# Side-chain swaps in a minibinder against a C2 domain-containing protein

The target is a C2 domain-containing protein from the core genistoids.

Target sequence: MENDSNRIVSRIQDGVISRRNVYLGLHLEIFYAEDIDNPSNYPDVFNREYRLVVWVNPNEEFSTIPVEGLLNPVWNASGVILLKKFPGYHTFLNVEVLRVNSMNDPGTSSGVIIVGKVKIPLPKILYGETIGRFELVREMGEGFKFEGHIHLSMKLRKYIYV

Starting binder sequence: NDESLRRFFFLLLQKFFNNFQYRGKVTDDEEELSKRTRVMIVDDDEDSETWIVFVVDPDGNHSSYKVPKGTDLTVKR

Co-folded model of the target and the binder:
């Protein structure tokens, strides 16, 4: 490393660094789930480790490490999803909550089950923010039921590669 | 192509955030590009007079700075 990292000089014109290198990105923070996999409804679950899987673009999925938690697992995860285009009416953040390492639990031979999922519309204005709690749904063979909430925030930002 | 550059920049961004892991594969070309000093600018707020600048050096050291919007930054590639 050269001893001039404090002397980095960029070529930026009036807040535009390079039009080919400017991207929209979704800054995502996912804090915790609320009231999932309730023991009153799922008393036979003994290994309660949970991982998130999230994406906007189907071929660009992200996951957290698994965390242990009863009802309210906490990740405090942050990341950035670079968008291919400005969010439209049908652009969503997809969130899945997986219970993992559940080889001894009923209902899975792989040790993995989706305990909740949600699609959340992206902000549609630059610097727009969506924050709150979003109801999860759980697939039940022939239907869905509500299964707690996911607490998160997301903000549309510019990201520039120099 | 443009998609390759976006994907490379996306992989670079993952070095600045924790607790999320990209689930796809990284090519040898993407890995080689990651060994250079890289600079990224985040424009977070329309009312802010600053950018947040993230720097990753070839040794993998990460740092961030606030600078005035429009600051001239040059990165050796």
């Amino acid at each position: 490393m050269e001893n001039d990292s404090n002397r980095i000089v960029s070529r930026i014109q009036d807040g535009v660094i390079s039009r080919r290198n400017v991207y929209l990105g979704l800054h995502l923070e996912i804090f915790y789930a609320e009231d999932i996999d309730n023991p009153s409804n799922y008393p036979d679950v003994f290994n309660r480790e949970y991982r998130l899987v999230v994406w906007v673009n189907p071929n660009e999925e992200f996951s957290t490490i698994p965390v242990e938690g009863l009802l309210n697992p906490v990740w405090n995860a942050s990341g950035v999803i670079l968008l291919k285009k400005f969010p439209g009416y049908h652009t969503f953040l997809n969130v899945e909550v997986l219970r993992v390492n559940s080889m001894n639990d009923p209902g899975t031979s792989s040790g993995v089950i989706i305990v909740g999922k949600v699609k959340i519309p992206l902000p549609k204005i630059l610097y727009g923010e969506t924050i709150g709690r979003f109801e999860l749904v759980r697939e039940m063979g022939e239907g869905f039921k509500f299964e707690g909430h996911i607490h998160l925030s997301m903000k549309l930002r510019k990201y520039i590669y120099v | 192509n443009d998609e390759s550059l976006r994907r490379f920049f996306f992989l670079l961004l993952q070095k600045f955030f924790n607790n999320f892991q990209y689930r796809g594969k990284v090519t040898d070309d993407e890995e080689e590009l990651s060994k250079r000093t890289r600079v990224m600018i985040v424009d977070d707020d329309e009312d802010s007079e600053t950018w947040i600048v993230f720097v990753v050096d070839p040794d993998g050291n990460h740092s961030s700075y606030k600078v005035p919007k429009g600051t001239d930054l040059t990165v050796k590639r």

Nothing here is measured in a lab: structures and outcomes alike are computed predictions.

## The first helix, the strands and their loops

What does L12R do to the starting binder's affinity for the target? It lowers the predicted affinity. L12, in the binder's first helix, rests against target Y161, while the arginine variant cannot be placed reliably. A compact nonpolar side chain probably suits that aromatic ring better than a long, charged one. The starting design remains the current lead.

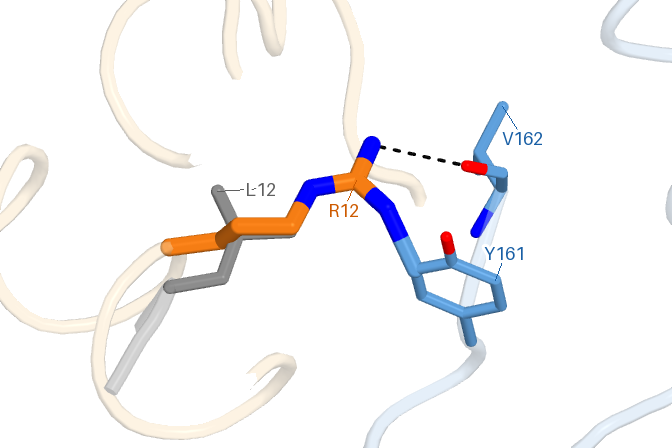
L12R beside target Y161 and V162, with the old side chain in gray, the new one in orange and target residues in blue. Throughout, dashed lines are the polar contacts of just the one model drawn; the description keeps to bonds found in a majority of the models.

Does binding get worse or better with Y65R? Most likely neither, according to the prediction. Position 65, on the binder's fourth strand, makes no lasting contact with the target as either tyrosine or arginine, so there seems little to gain or lose. The swap is not kept.

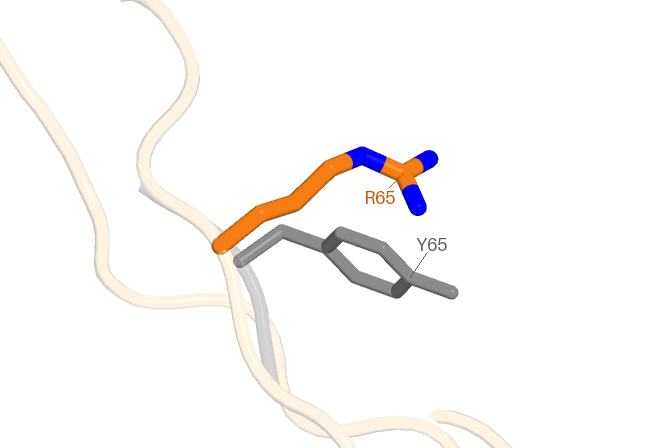
Y65R, with the old binder laid onto the new pose and no target residue near enough to draw.

If F17T and R23Y went into the binder together, would the complex be more or less stable? Less stable, as modelled. Both are loop positions. Binder F17 covers target G79 and V80, while binder R23 lies against target V53, E61, F62 and S63, making a backbone hydrogen bond and a salt bridge with E61. The new design has no dependable pose, and neither swap can be blamed alone. Both are dropped.

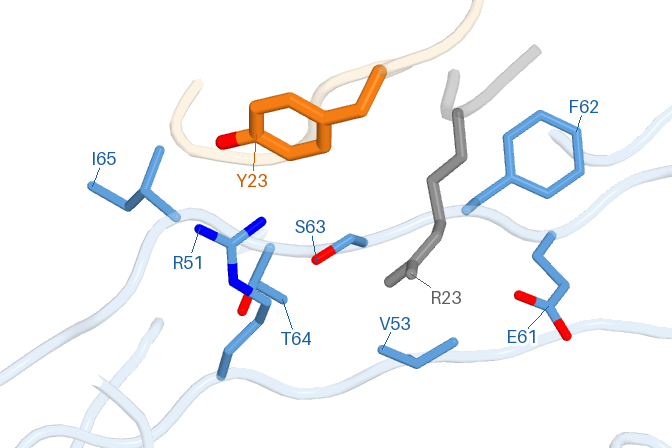
R23Y with nearby target residues, including V53, E61, F62 and S63.

Is M40D a gain or a loss for binding? Seemingly a loss, in the prediction. M40, on the binder's second strand, only grazes target Y159 and I160, and the aspartate's placement is uncertain, so the contacts explain little. A charge may be costly beside these largely nonpolar residues. Methionine stays.

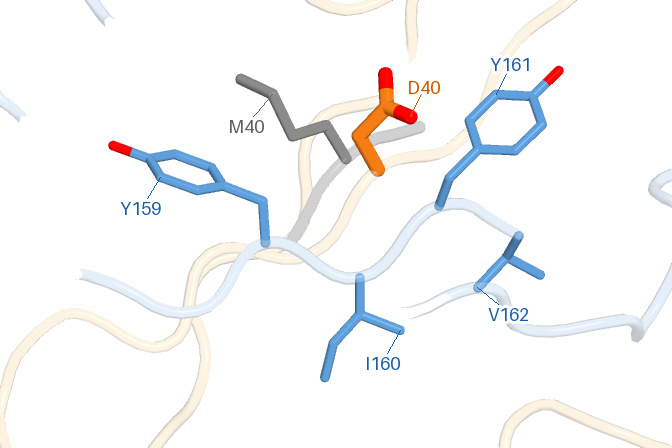
M40D beside target Y159, I160, Y161 and V162.

How does E3L affect the bound state? Its computed stability is essentially unaltered. E3, in the binder's first helix, sits near the like charge of target E60. Leucine should remove that repulsion, but no benefit appears, and its pose is too uncertain to say why. The current lead is unchanged.

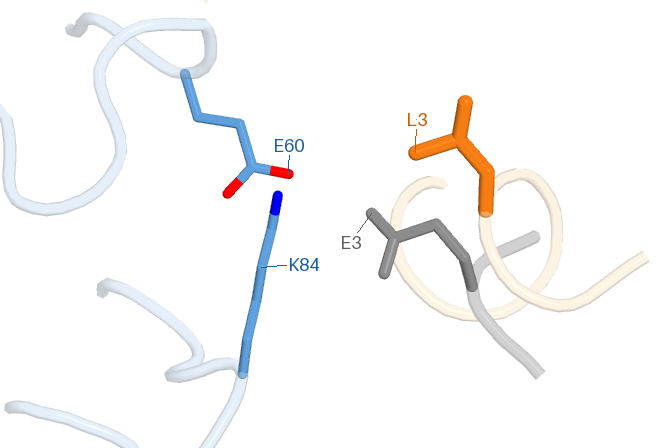
E3L near target E60 and K84, with the variant laid onto the earlier design's pose.

Would R23E be worth keeping for binding purposes? Not especially; predicted binding barely changes, and R23 stays. The glutamate gives up the salt bridge to target E61 but retains the backbone hydrogen bond, still touches target E61 and F62, and hydrogen-bonds to target S63. Elsewhere, binder F10 gains target V80, while binder F20 loses target S63, T64 and A77. The salt bridge appears dispensable.

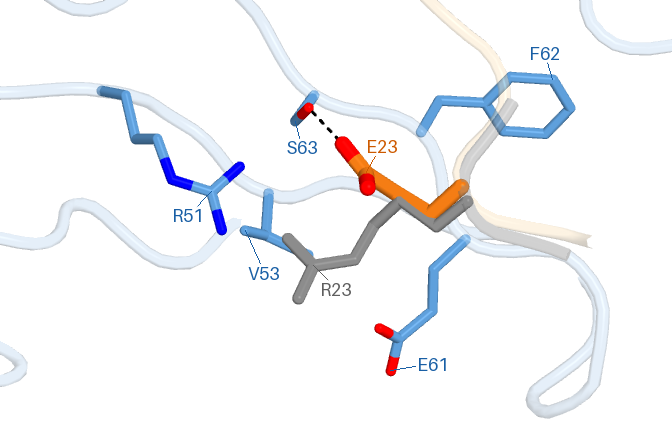
R23E among target R51, V53, E61, F62 and S63.

What does R23K do to affinity? It is predicted to lower it. Lysine preserves the charge that binder R23 offers target E61, yet this design has no trustworthy pose. Since glutamate is tolerated here, charge alone cannot account for the result, and the cause remains unclear. The swap is set aside.

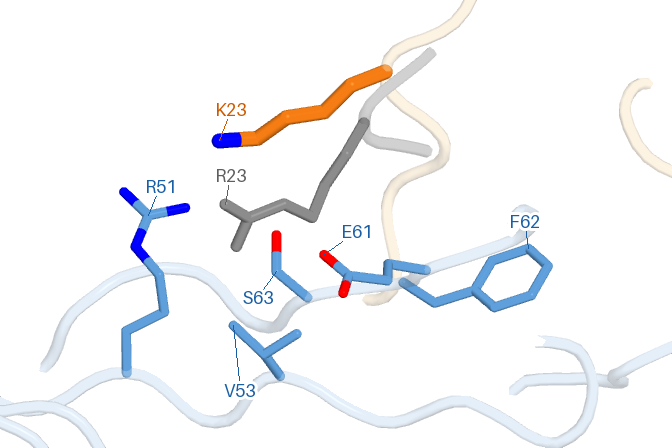
R23K among target R51, V53, E61, F62 and S63.

## The binder's C-terminal loop

Does binding get worse or better with D72K and L73I together? Better, most likely, by the prediction. In this binder loop, D72 only brushes target I8, R11 and I12, whereas K72 settles against I12. Binder L73 lies against target I8 and I12, whereas I73 just skims target I8 and V162. Binder L5 also loses contact with target Y161. Lysine's long hydrocarbon stem may suit an isoleucine neighbour, but the two effects cannot be separated. This design becomes the current lead.

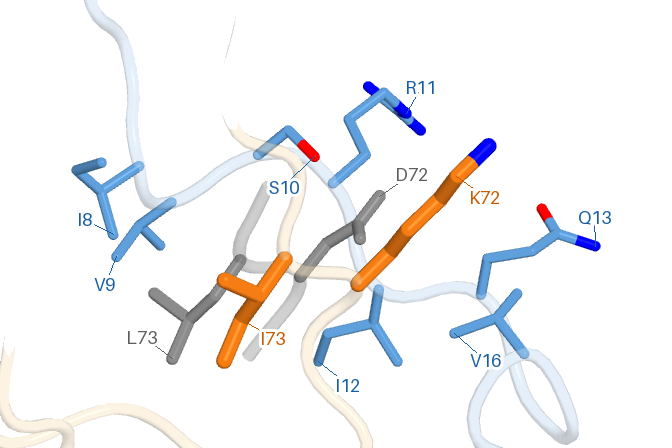
D72K and L73I beside target residues including I8, R11 and I12.

## The first helix and the strand edges

If E3L went into this new lead, would the complex be more or less stable? About equally stable, as computed. The binder's negative charge near target E60 disappears, but leucine finds no consistent partner. That repulsion seems to matter little, and E3 is retained.

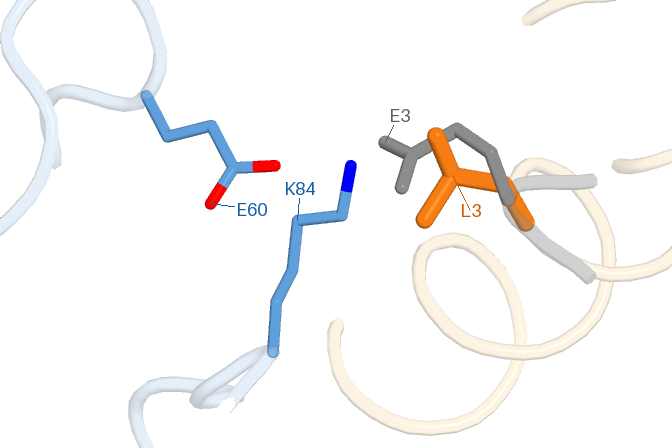
E3L near target E60 and K84.

Is R6L a gain or a loss for binding? The prediction suggests a wash. R6, in the binder's first helix, touches target Y23, L82 and K84, forms a salt bridge with target E60 and hydrogen-bonds to the L82 backbone. Leucine keeps only the packing against L82. Binder N19 gains a backbone hydrogen bond and packing with target I65, while binder F20 loses target T64 and A77. Removing a positive charge beside K84 may help offset the losses. The swap is not kept.

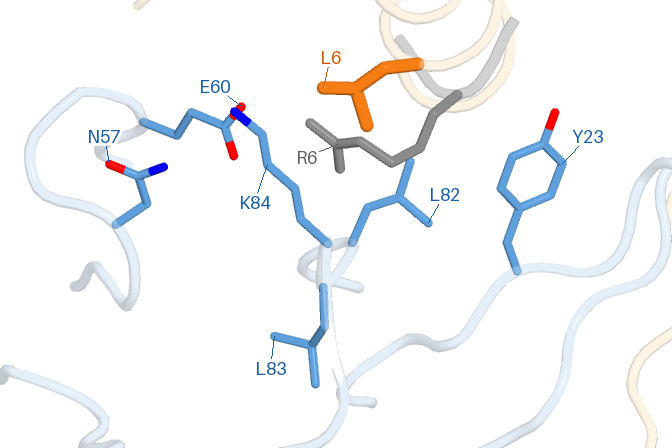
R6L with target residues including Y23, E60, L82 and K84.

How would you characterise the joint impact of I41D and D43F on the bound state? The modelled bound state is strongly destabilised. On the binder's second strand, I41 pairs its backbone with target I160 and nestles against I160 and V162. Binder D43 pairs its backbone with target K158, forms a salt bridge with it and hydrogen-bonds to target Y127. No reliable pose emerges after the swaps. Putting a charge on a nonpolar patch while removing one beside a lysine plausibly disrupts the pairing, though each swap's share is unknown. Both are dropped.

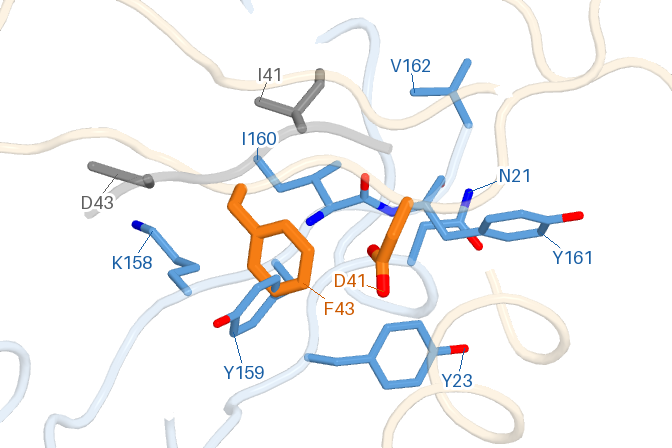
I41D and D43F near target K158 through V162, with the variant laid onto the earlier design's pose.

Would R23K be worth keeping in the current lead, which carries K72 and I73? Not especially; expected binding barely changes. Lysine holds the backbone hydrogen bond to target E61 while losing arginine's salt bridge and packing. Both tolerated designs with a swap here retain that bond, hinting that it matters more than the charge. The contacts do not explain why lysine fares worse in the starting design. R23 stays.

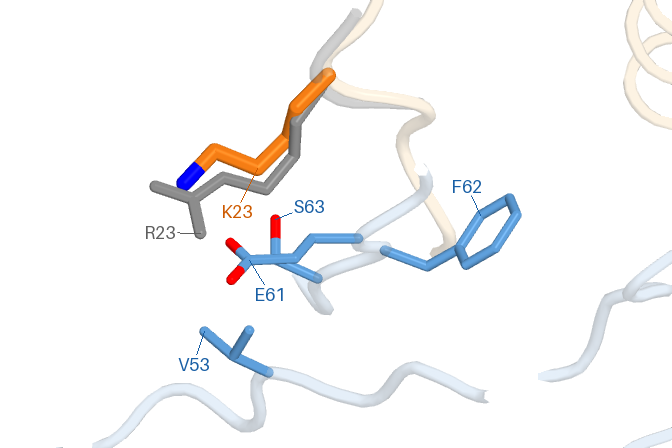
R23K beside target V53, E61, F62 and S63.

What does R6I do to affinity? It raises the predicted affinity and is carried forward. Isoleucine gives up arginine's polar bonds and its repulsion with target K84, and lies against target Y23 and Y161 in a shifted pose. Binder N18 adds a hydrogen bond to target S78, binder N19 pairs with and touches target I65, and binder F20 loses target T64 and A77. Leucine also removes the charge but brings no gain, so isoleucine's shape, branched close to the backbone, may be what suits the tyrosines.

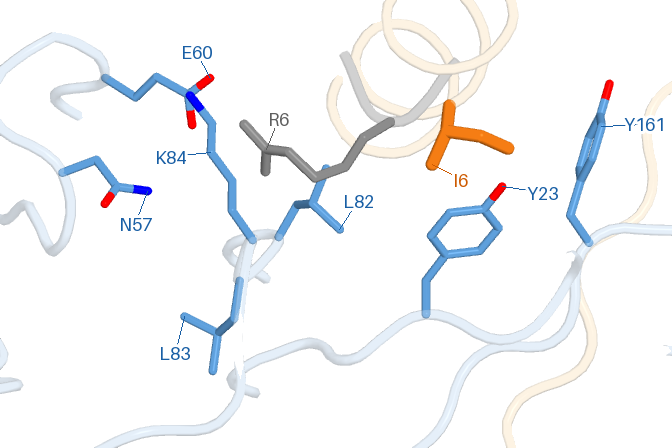
R6I with target residues including Y23, E60, K84 and Y161.

Does binding get worse or better with Y65R in this lead? Worse, most likely, as computed. Binder Y65 now leans on target S5, whereas arginine scarcely reaches target N6, and the salt bridge from binder D45 to target K155 disappears. Unlike in the starting design, the tyrosine has a contact to lose, which may explain the difference. It stays.

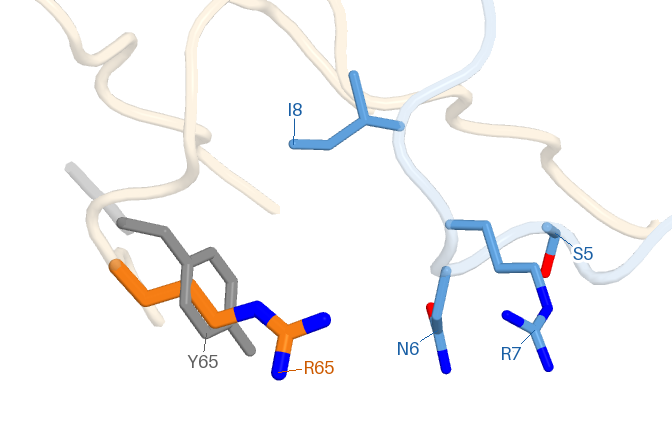
Y65R beside target S5, N6, R7 and I8.

If N18P went into the binder, would the complex be more or less stable? More stable, in the prediction, making this the current lead. N18, in the loop before the binder's first strand, hydrogen-bonds through its backbone to target S78; proline has no regular target contact. The pose shifts: binder F9 gains target Y23 and L82, and binder F20 gains target I81. Meanwhile binder I6 leaves target Y23 and Y161, and binder R7 loses its salt bridge to target E60. Proline restricts the backbone and may help indirectly, by shaping the loop for better packing elsewhere.

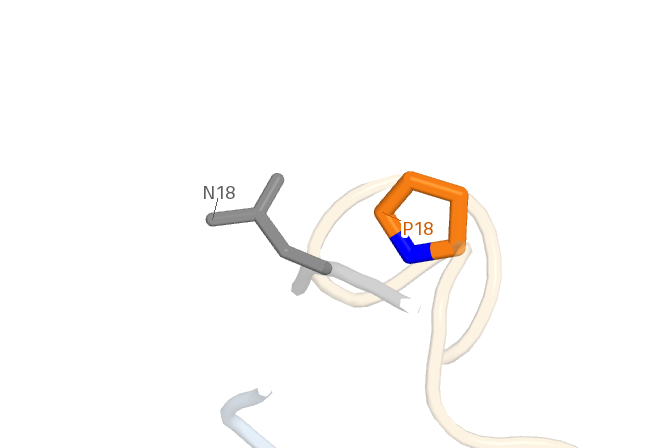
N18P, with the old binder laid onto the new pose and no target residue close enough to show.

## Around target Y23 and Y161

Is F9L a gain or a loss for binding? Seemingly a large gain in predicted binding, and it is kept. At this position in the binder's first helix, leucine touches the same target residues as phenylalanine: Y23, L82 and Y161. The new contacts are nearby. Binder E3 forms a salt bridge with target K84, binder L5 regains target Y161, and binder I6 regains target Y23. The smaller side chain probably lets the helix seat more closely.

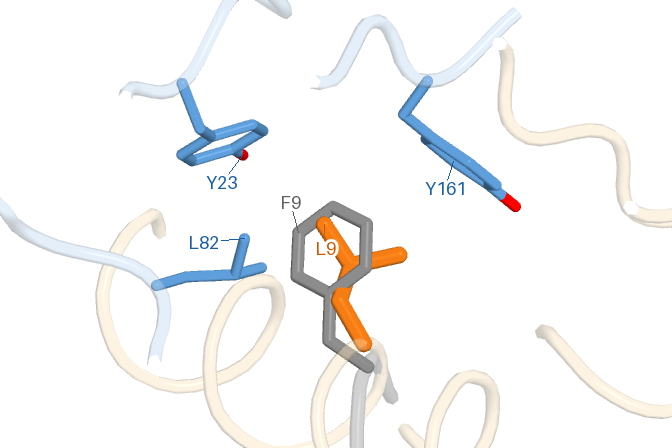
F9L against target Y23, L82 and Y161.

How does R38N affect the bound state? The computed bound state is stabilised, and the swap joins the current lead. R38, on the binder's second strand, lies against target Y161. Asparagine preserves that contact and adds a hydrogen bond to the same residue. Its short, neutral amide may fit beside the tyrosine better than a long, flexible cation.

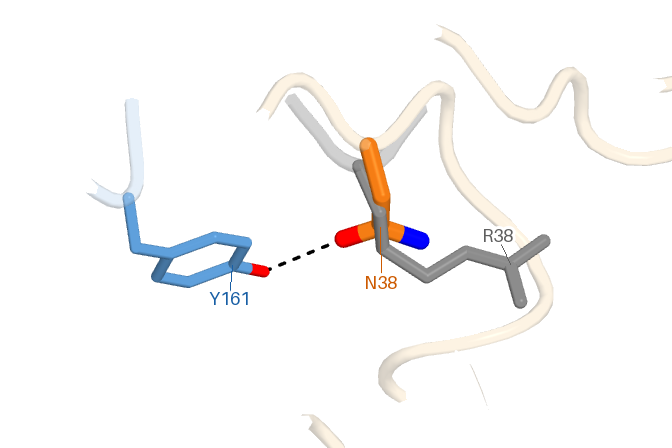
R38N beside target Y161.

Would L5E be worth keeping for binding purposes? Not especially; modelled binding barely changes. Like leucine, glutamate at this binder helix position touches target Y161. It adds hydrogen bonds to target N21 and Y23, but binder M40 loses its contact with Y161. That loss, or the cost of taking water away from a charge, may cancel the new bonds. L5 stays.

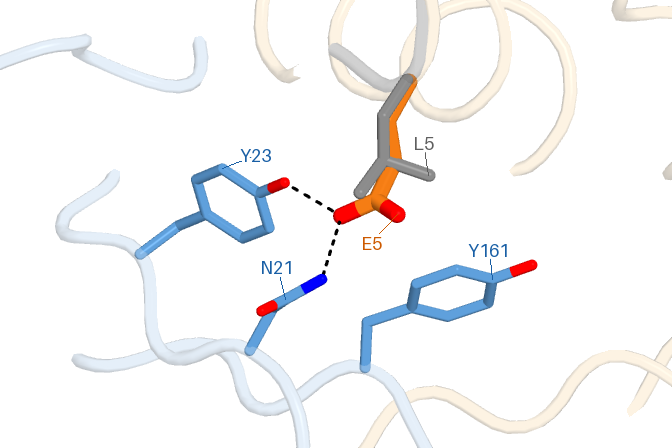
L5E near target N21, Y23 and Y161, with the old binder laid onto the new pose.

## The whole interface

The best design of the series carries R6I, F9L, N18P, R38N, D72K and L73I. It ranks far above the start, with a confidently predicted interface.

Its sequence: NDESLIRFLFLLLQKFFPNFQYRGKVTDDEEELSKRTNVMIVDDDEDSETWIVFVVDPDGNHSSYKVPKGTKITVKR

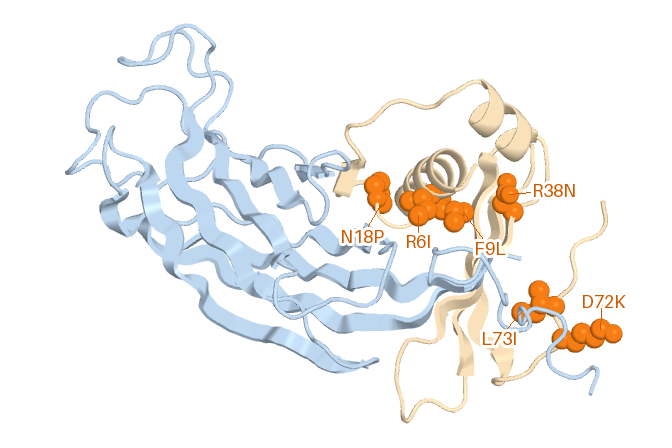
The whole final complex, with the target in pale blue, the binder in pale orange and side chains that differ from the start as orange spheres.

The predictions favor a nonpolar helix face against target Y23, V80, L82 and Y161, supplied by binder L5, I6, L9 and L13. Shape appears to count: position 9 does far better with leucine than phenylalanine, and position 6 gains from isoleucine but not leucine.

They also favor backbone pairing along two target edges. Binder N19, Q21 and R23 pair with target I65, S63 and E61, flanked by the binder's aromatic F10, F17, F20 and Y22, with proline preferred to asparagine at 18. Binder V39, I41 and D43 pair with target V162, I160 and K158, matching nonpolar side chains to nonpolar ones and an acid to the lysine. A short hydrogen-bonding residue suits binder position 38, and K72 with I73 helps as a pair.

The predictions argue against arginine at binder position 12, aspartate at 40, and arginine at 65 once the tyrosine there touches the target. Lysine at 23 is neutral at best. They also disfavor F17T with R23Y and, most strongly, I41D with D43F.